The target is an ArsR/SmtB family transcription factor from Sphingomonadales: MATALDIFRALADATRLRILALLRTMELSVGELAQVLGQSQPRVSRHVKILVDAGLAERRKEGSWVFVALGVADRTGPVLAALDGWDLDGWKGAQGDHWTAADAARLAAVRAD

The starting antibody Fv, numbered sequentially along each chain: VH: EVQLVESGGGLVQPDGSLRLSCAVSGYSISSPGQLNWIRQAPGKGLEWVASVGFTGRTYYNPSVKGRITISRDDSKNTFYLQMNSLRAEDTAVYYCARLRSPIQKAAFDVWGQGTLVTVSS VL: DIQLTQSPSSLSASVGDRVTITCRASQSLSVAGFTFLNWYQQKPGKAPKLLIYAASNLQSGVPSRFSGSGSGTDFTLTISSLQPEDFATYYCQQARILPRTFGQGTKVEIK

Predicted complex (target, then binder):
């Protein structure tokens, strides 16, 4: 019950969904996640903590590095299967405020109407 | 210049064991990234076999899980593939490769020359 | 597992021709704003060489006649003007989820 609520709370955020999708490829440092997501390391660390507390991610420190990987398969397997059953490309609301250089240029060109 | 050099291939009998090595130069395997083994059976396509990450976390293709172990020795700048209970379908050229960080470039950007493993049937 | 299906399995073309190879994924590779599709070239007896990463980004040292496009499940590698050294087998590969998988390959022969 409480564990299930923690999972749903952890999944109810666009950035955390993106973090989970990225962790399916390999373990990543907080610095790498911050760079890819276009967010500060403190903000990414808070998201990672929520995922870890829900059992969806694990942290490991290596000196000054903090690396993040998917949590144990028993916990993550059902969650990732459910997300795969939903159209992740169709999760339009899951895209946060992440901007690319091309997106920024396009917005600058748009008229104020 | 980054180089990866495989060794340890050869002829082995079914149910035998073999240990492959990938010696790395021009790059410290203690750096963030992922170290990989990919194989190619004669006349066939490419198959990812196993990976080991910066923290020592290992990943395996289900097709080989339980028979194959990837490991690393940072002091020798070398990583390994231990293969047990070998079968004819394990006959292939085995490549080691680096998966580049950061993740938006998650691709095998440097490959070794390959080492042939032949499992006689 | 994500299956990748390349088309065609082989082709024969003349020097100077435009060559197009497609790769179709059984699941979308465009997730969370990222696209996890790479292309490799492999010449006989040699290791694969990275050409394109993230669907459309040219790897350093790769000639500009190579380009990649696509998103979601459908991807294309294009050689704008085929050269004699482009005789090879081309593979797409996905890095979205484990196990990492490759397409079956497309053999390009020079007429």
């Amino acid at each position: 019950m409480a564990t299930a609520l923690d999972i749903f709370r952890a999944l109810a955020d666009a950035t955390r969904l993106r973090i989970l999708a990225l962790l399916r490829t390999m373990e990543l440092s907080v610095g790498e996640l911050a760079q890819v997501l276009g967010q500060s390391q403190p903000r990414v660390s808070r998201h990672v903590k929520i995922l870890v507390d829900a059992g969806l991610a694990e942290r490991r420190k290596e000196g000054s590095w903090v690396f993040v990987a998917l949590g144990v398969a028993d916990r993550t397997g059902p969650v990732l299967a459910a997300l795969d059953g939903w159209d992740l490309d169709g999760w339009k609301g899951a895209q946060g405020d992440h901007w690319t250089a091309a997106d920024a240029a396009r917005l600058a060109a748009v008229r104020a109407d | 210049e980054v180089q990866l050099v495989e060794s340890g291939g050869g002829l082995v009998q079914p149910d035998g064991s073999l240990r492959l090595s990938c010696a790395v130069s021009g790059y410290s395997i203690s750096s963030p990234g992922q170290l990989n083994w990919i194989r190619q059976a004669p006349g066939k396509g490419l198959e990812w076999v196993a990976s080991v990450g910066f923290t020592g976390r290992t990943y395996y293709n289900p097709s080989v899980k339980g028979r194959i172990t990837i490991s690393r020795d940072d002091s020798k700048n070398t990583f390994y593939l231990q293969m047990n209970s070998l079968r004819a379908e394990d006959t292939a050229v085995y490549y080691c490769a680096r998966l580049r960080s950061p993740i938006q470039k998650a691709a095998f950007d440097v490959w070794g020359q390959g080492t042939l493993v032949t499992v006689s049937s | 597992d994500i299956q990748l299906t390349q088309s065609p399995s082989s082709l024969s073309a003349s020097v100077g021709d435009r060559v197009t190879i497609t790769c179709r994924a059984s699941q979308s590779l465009s997730v969370a704003g990222f696209t996890f599709l790479n292309w490799y070239q492999q010449k006989p007896g040699k290791a694969p060489k990275l050409l394109i990463y993230a669907a459309s980004n040219l790897q350093s040292g790769v000639p500009s006649r190579f380009s990649g496009s696509g998103s979601g499940t459908d991807f294309t590698l294009t050689i704008s003007s085929l050269q004699p050294e482009d005789f090879a087998t081309y593979y797409c590969q996905q890095a979205r989820i484990l196990p990492r998988t490759f397409g079956q390959g497309t053999k390009v022969e020079i007429k």

All structures and binding effects described here, however plausible, are computed predictions and have not been measured.

## Variant 1

The edits are heavy-chain Thr55 to Val, light-chain Gly33 to Arg and light-chain Arg100 to Asp. The threonine hydrogen-bonds to target Glu27 and Arg60, the glycine has no lasting contact, and the original arginine bonds to the backbone of target Thr25.

Predicted affinity decreases, so the starting design remains the incumbent. In a shifted pose, the valine packs broadly but cannot make side-chain hydrogen bonds, the new arginine meets target Gln35, and the aspartate finds no partner. Added packing apparently fails to replace the polar contacts.

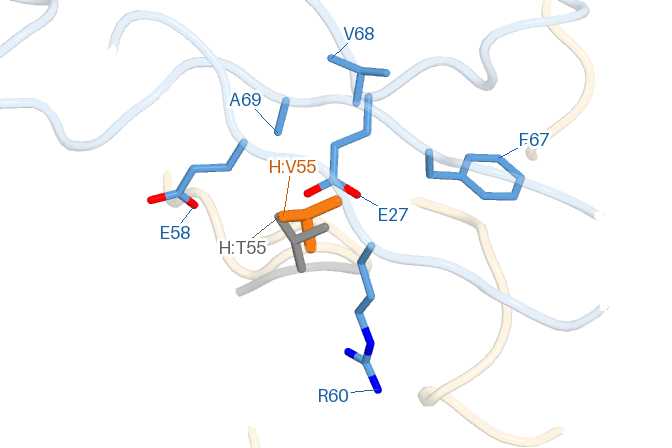
Heavy-chain Thr55 (gray, overlaid on the new pose) to Val (orange), with target residues including Glu27, Arg60 and Phe67 (blue). Here and below, any dashes link polar atoms that lie close in one sampled model; the text counts only contacts that most of the models share.

## Variant 2

Two heavy-chain edits come together: Pro32 to Tyr and Ser101 to Asn. The proline rests on target Trp65 and Phe67, and the serine hydrogen-bonds to target Glu32.

The pair is predicted to be severely damaging. No reliable pose emerges, so contacts cannot explain the result.

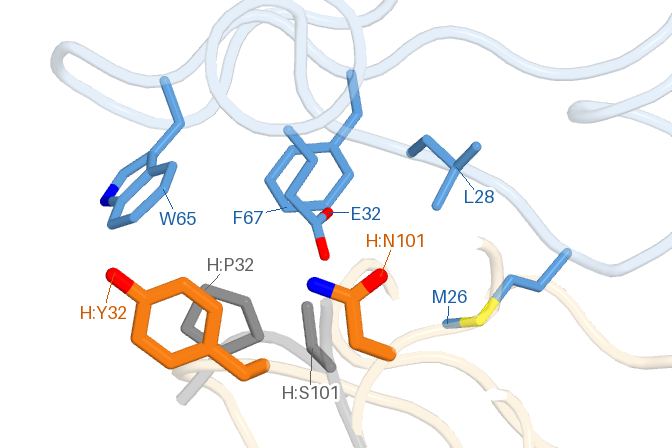
Heavy-chain Pro32 to Tyr and Ser101 to Asn, overlaid on the incumbent's pose near target Glu32, Trp65 and Phe67.

## Variant 3

The light-chain edits are Val31 to Phe and Phe34 to Ile. The valine grazes target Ala21 and Asp89, while the original phenylalanine lies against target Leu22 and Val36.

This variant is predicted to bind more weakly. The new ring reaches target Leu17, Ala21 and Leu83, and the isoleucine trades target Val36 for Arg18. Heavy-chain hydrogen bonds to target Glu27 and Glu32 disappear, suggesting that local gains carry a cost elsewhere.

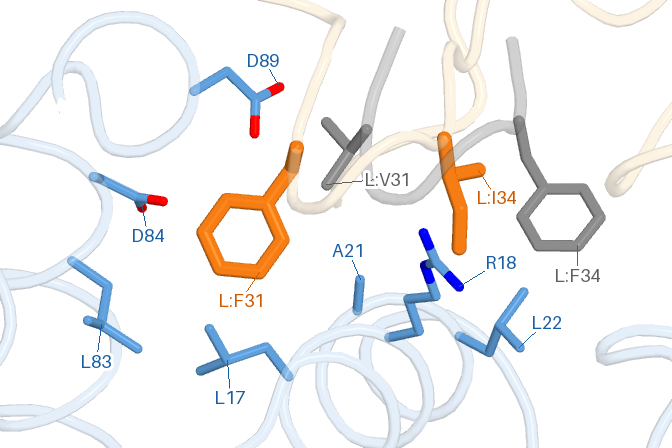
Light-chain Val31 to Phe and Phe34 to Ile, with target Leu17, Arg18, Ala21, Leu22 and Leu83.

## Variant 4

Heavy-chain Arg57 to Ser accompanies light-chain Ala32 to Leu. The arginine forms a salt bridge with target Glu58, touches target Ala69 and bonds to the backbone of target Leu70. The alanine touches target Arg18 and hydrogen-bonds to it through its own backbone.

The calculation disfavors the combination. The serine bonds to target Arg60, and the leucine contacts target Leu17, Arg18, Leu88 and Asp89. Losing the salt bridge may outweigh these additions.

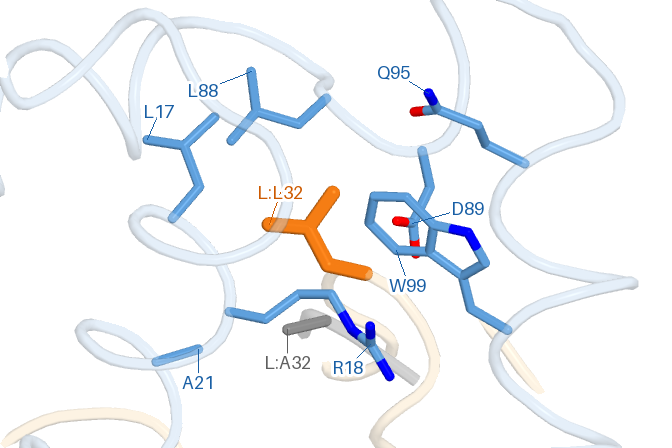
Light-chain Ala32 to Leu, with target Leu17, Arg18, Leu88 and Asp89.

## Variant 5

The light-chain edits are Phe34 to Leu, Ile97 to Thr and Leu98 to Ser. The phenylalanine covers target Leu22 and Val36, the isoleucine leans on target Arg24, and the original leucine brushes target Arg24 and Thr25.

Predicted affinity increases, and all three edits carry forward in the new incumbent. The new leucine keeps the contact with target Val36, the threonine adds a hydrogen bond to target Arg24, and the serine makes little contact. As the pose shifts, light-chain Val31 and Ala32 settle on target Leu22, though some heavy-chain contacts lapse. The threonine's hydroxyl and the repacking may both contribute, but no edit is isolated.

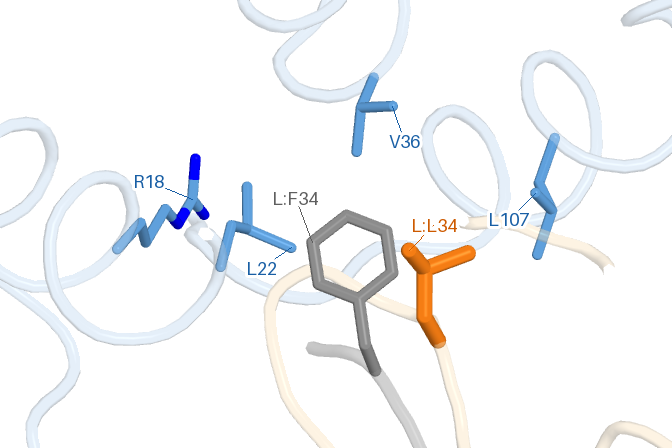
Light-chain Phe34 to Leu, with target Arg18, Leu22 and Val36.

## Variant 6

This variant combines heavy-chain Arg57 to His with light-chain Leu34 to Tyr. The arginine pairs with target Glu58 despite the like charge of nearby target Arg60, and the leucine touches target Val36.

Binding is predicted to be far weaker, with no dependable pose. The shorter, mostly neutral histidine probably cannot keep the salt bridge, and tyrosine may fit poorly.

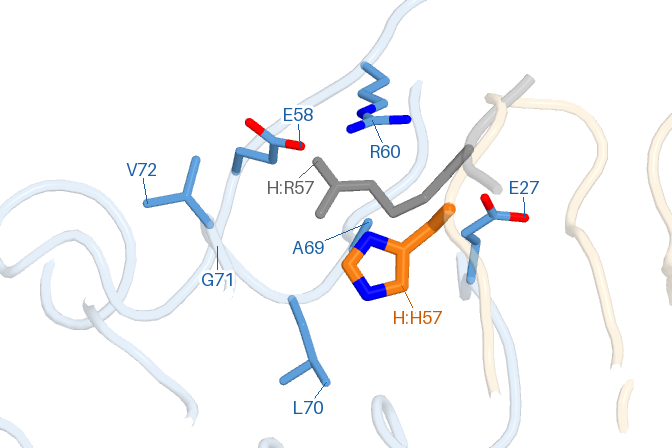
Heavy-chain Arg57 to His, with target Glu58, Arg60 and Leu70.

## Variant 7

Light-chain Ser30 to Lys joins light-chain Gly33 to Met. The serine only skims target Asp89, and the glycine has no regular partner.

Together they are expected to hurt. The lysine makes no persistent contact, and the methionine just reaches target Val36. Some packing against target Leu22 and Thr25 is lost, so the longer side chains may unsettle the surrounding loops.

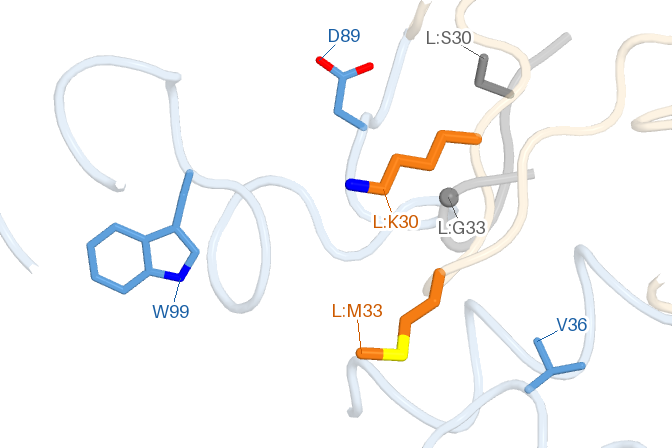
Light-chain Ser30 to Lys and Gly33 to Met, with target Val36, Asp89 and Trp99.

## Variant 8

The edits are heavy-chain Phe54 to Tyr, heavy-chain Thr55 to Ile and light-chain Ala95 to Leu. The phenylalanine sits against target Glu62 and Phe67, the threonine bonds to target Glu27 and Arg60, and the alanine's backbone bonds to target Thr25.

The set is strongly disfavored by the calculation, and its pose is uncertain. As in variant 1, removing the threonine's hydroxyl is a plausible contributor.

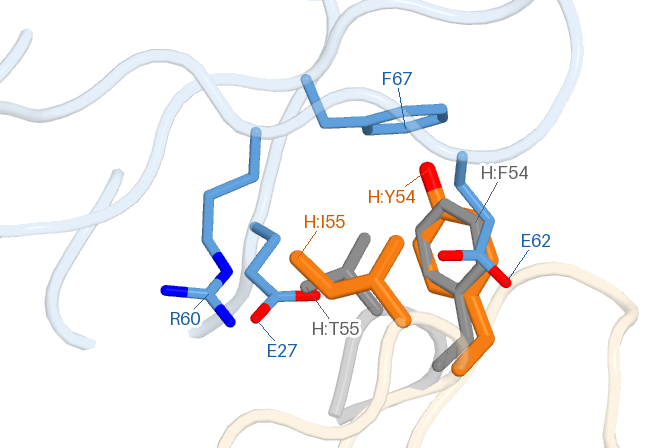
Heavy-chain Phe54 to Tyr and Thr55 to Ile, overlaid on the incumbent's pose near target Glu27, Arg60, Glu62 and Phe67.

## Variant 9

Heavy-chain Tyr59 to Trp comes with light-chain Val31 to Glu and light-chain Arg100 to Gln. The tyrosine grazes target Glu27, the valine contacts target Ala21 and Leu22, and the arginine bonds to the target backbone at Arg24 and Thr25.

Predicted affinity decreases sharply, leaving no trustworthy pose. A charge on a nonpolar patch is likely costly, and glutamine may not reproduce the arginine's bonds.

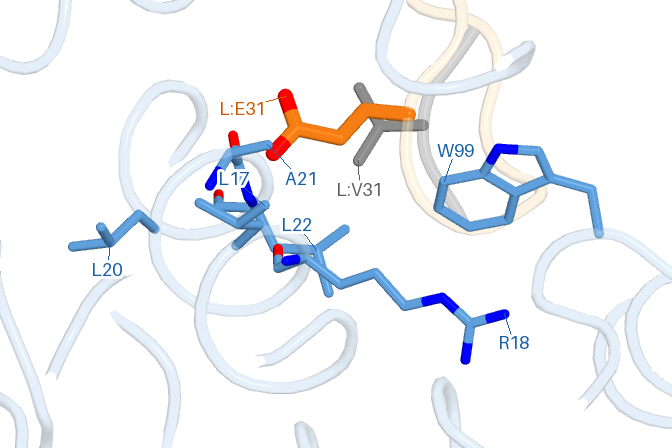
Light-chain Val31 to Glu, overlaid on the incumbent's pose near target Ala21 and Leu22.

## Variant 10

The light-chain edits Ala32 to Ile and Leu34 to Pro replace residues touching target Leu22 and Val36, respectively.

They are expected to hurt greatly. The complex cannot be placed with confidence, but proline may distort the loop, since it restricts the backbone and lacks an amide hydrogen.

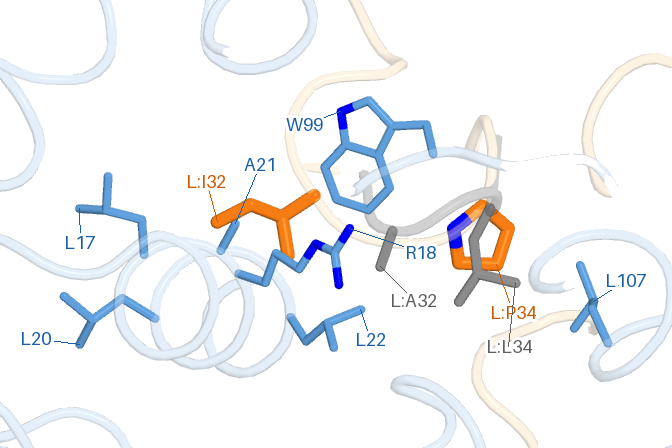
Light-chain Ala32 to Ile and Leu34 to Pro, overlaid on the incumbent's pose near target Arg18, Ala21 and Leu22.

## Variant 11

Both edits are heavy-chain: Gln34 to Tyr and Arg57 to Leu. The glutamine lightly touches target Thr25 and Met26, while the arginine engages target Glu58 and Leu70.

The variant is predicted to bind much more weakly, and no reliable pose is found. Leucine cannot form a salt bridge, a possible cause shared with variants 4 and 6.

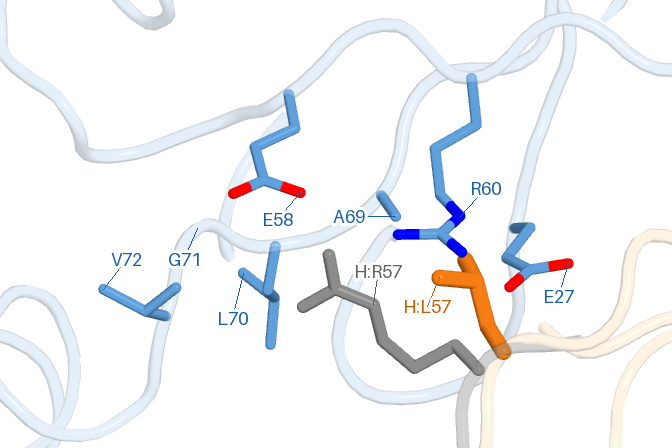
Heavy-chain Arg57 to Leu, overlaid on the incumbent's pose near target Glu58, Arg60 and Leu70.

## Variant 12

Heavy-chain Arg100 to Gly is paired with light-chain Val31 to Ile. This arginine only brushes target Met26, and the valine rests on target Ala21 and Leu22.

The edits are predicted to be highly damaging. With the pose unresolved, contacts offer no explanation, though glycine might loosen the third heavy-chain binding loop.

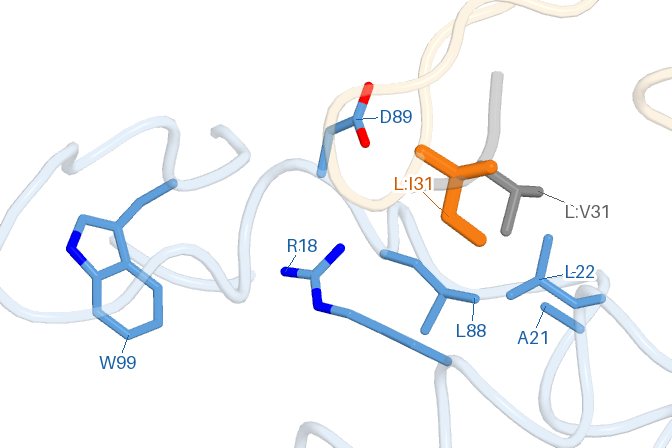
Light-chain Val31 to Ile, with target Arg18, Ala21 and Leu22.

## Variant 13

The light-chain edits are Ala95 to Ile and Pro99 to Gln. The alanine's backbone bonds to target Thr25, and the proline has no sustained contact.

This variant is predicted to bind more tightly and becomes the incumbent, carrying both edits forward. The isoleucine keeps the backbone bond and adds packing against target Thr25, while the glutamine stays unengaged. Light-chain Ser98 gains a backbone-to-backbone bond with target Arg24 as light-chain Thr97 loses its hydrogen bond there. Added nonpolar contact and a loop freed from proline may both help.

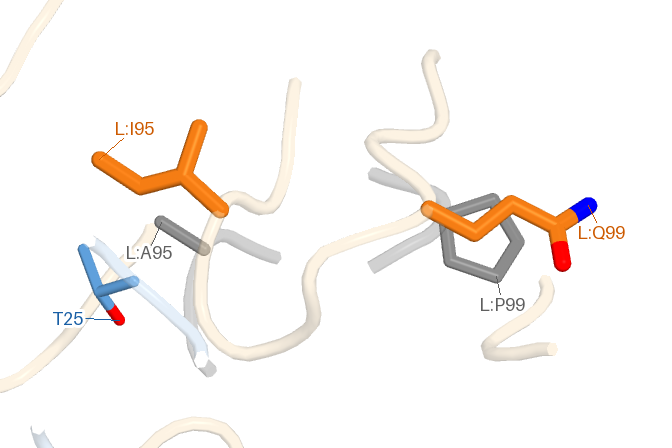
Light-chain Ala95 to Ile and Pro99 to Gln, with target Thr25.

## Variant 14

Light-chain Arg96 to His accompanies light-chain Arg100 to Gly. The first arginine forms a salt bridge with target Asp84, lies near the like-charged target Arg24 and bonds through its backbone to target Thr25. The second bonds to the target backbone at Arg24 and Thr25.

The calculation disfavors the pair, and the incumbent stays. The histidine makes only glancing contacts, the glycine has no steady ones, and light-chain Ile95 loses its packing on target Thr25. The arginines probably help anchor this loop.

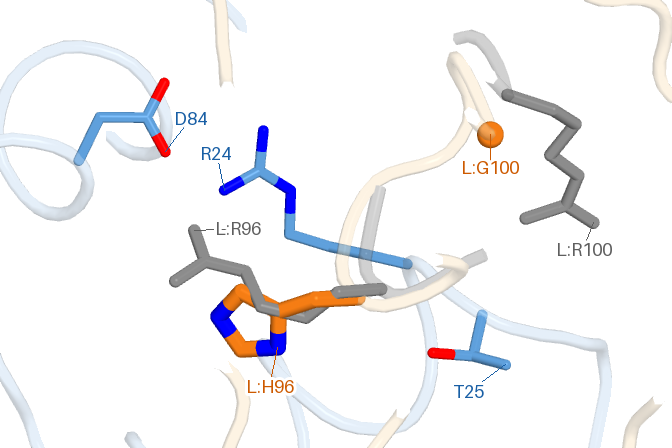
Light-chain Arg96 to His and Arg100 to Gly, with target Arg24, Thr25 and Asp84.

## The resulting design

Variant 13 is the best overall and is predicted to bind far more tightly than the start, with moderate confidence in its modelled interface. Its edits are all light-chain: Phe34 to Leu, Ala95 to Ile, Ile97 to Thr, Leu98 to Ser and Pro99 to Gln.

Its sequence: VH: EVQLVESGGGLVQPDGSLRLSCAVSGYSISSPGQLNWIRQAPGKGLEWVASVGFTGRTYYNPSVKGRITISRDDSKNTFYLQMNSLRAEDTAVYYCARLRSPIQKAAFDVWGQGTLVTVSS VL: DIQLTQSPSSLSASVGDRVTITCRASQSLSVAGLTFLNWYQQKPGKAPKLLIYAASNLQSGVPSRFSGSGSGTDFTLTISSLQPEDFATYYCQQIRTSQRTFGQGTKVEIK

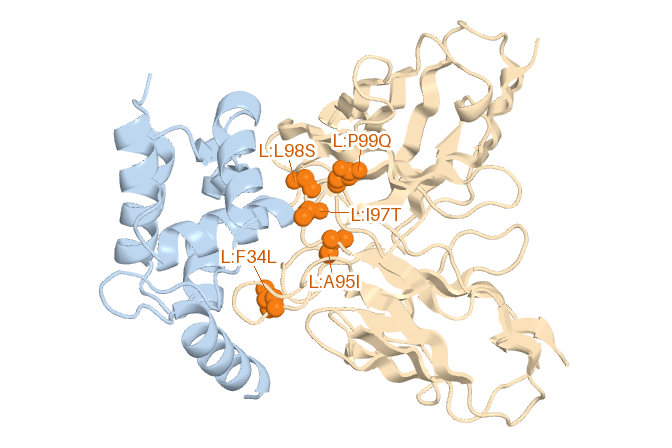
The whole final complex, with the target pale blue, the binder pale orange and side chains that differ from the start as orange spheres.

## What this target wants

Every variant combines edits, so preferences at single positions are inferences. Around target Arg24 and Thr25, the predictions favor a light-chain loop with nonpolar Ile95, small polar Thr97 and Ser98, and Arg100 bonding to the target backbone. Light-chain Arg96 supplies a positive charge for target Asp84.

Against target Ala21, Leu22 and Val36, they favor modest nonpolar side chains: light-chain Val31, Ala32 and Leu34. Light-chain Phe36 and heavy-chain Leu99 and Ile103 extend this packing toward target Thr25 and Met26.

They also favor keeping heavy-chain Phe54 against target Trp65 and Phe67, the hydroxyl of heavy-chain Thr55 near target Glu27 and Arg60, and heavy-chain Arg57 paired with target Glu58. They argue against trading these hydrogen bonds and salt bridges for extra packing, and against adding bulk, charge or proline at light-chain positions 30 to 34.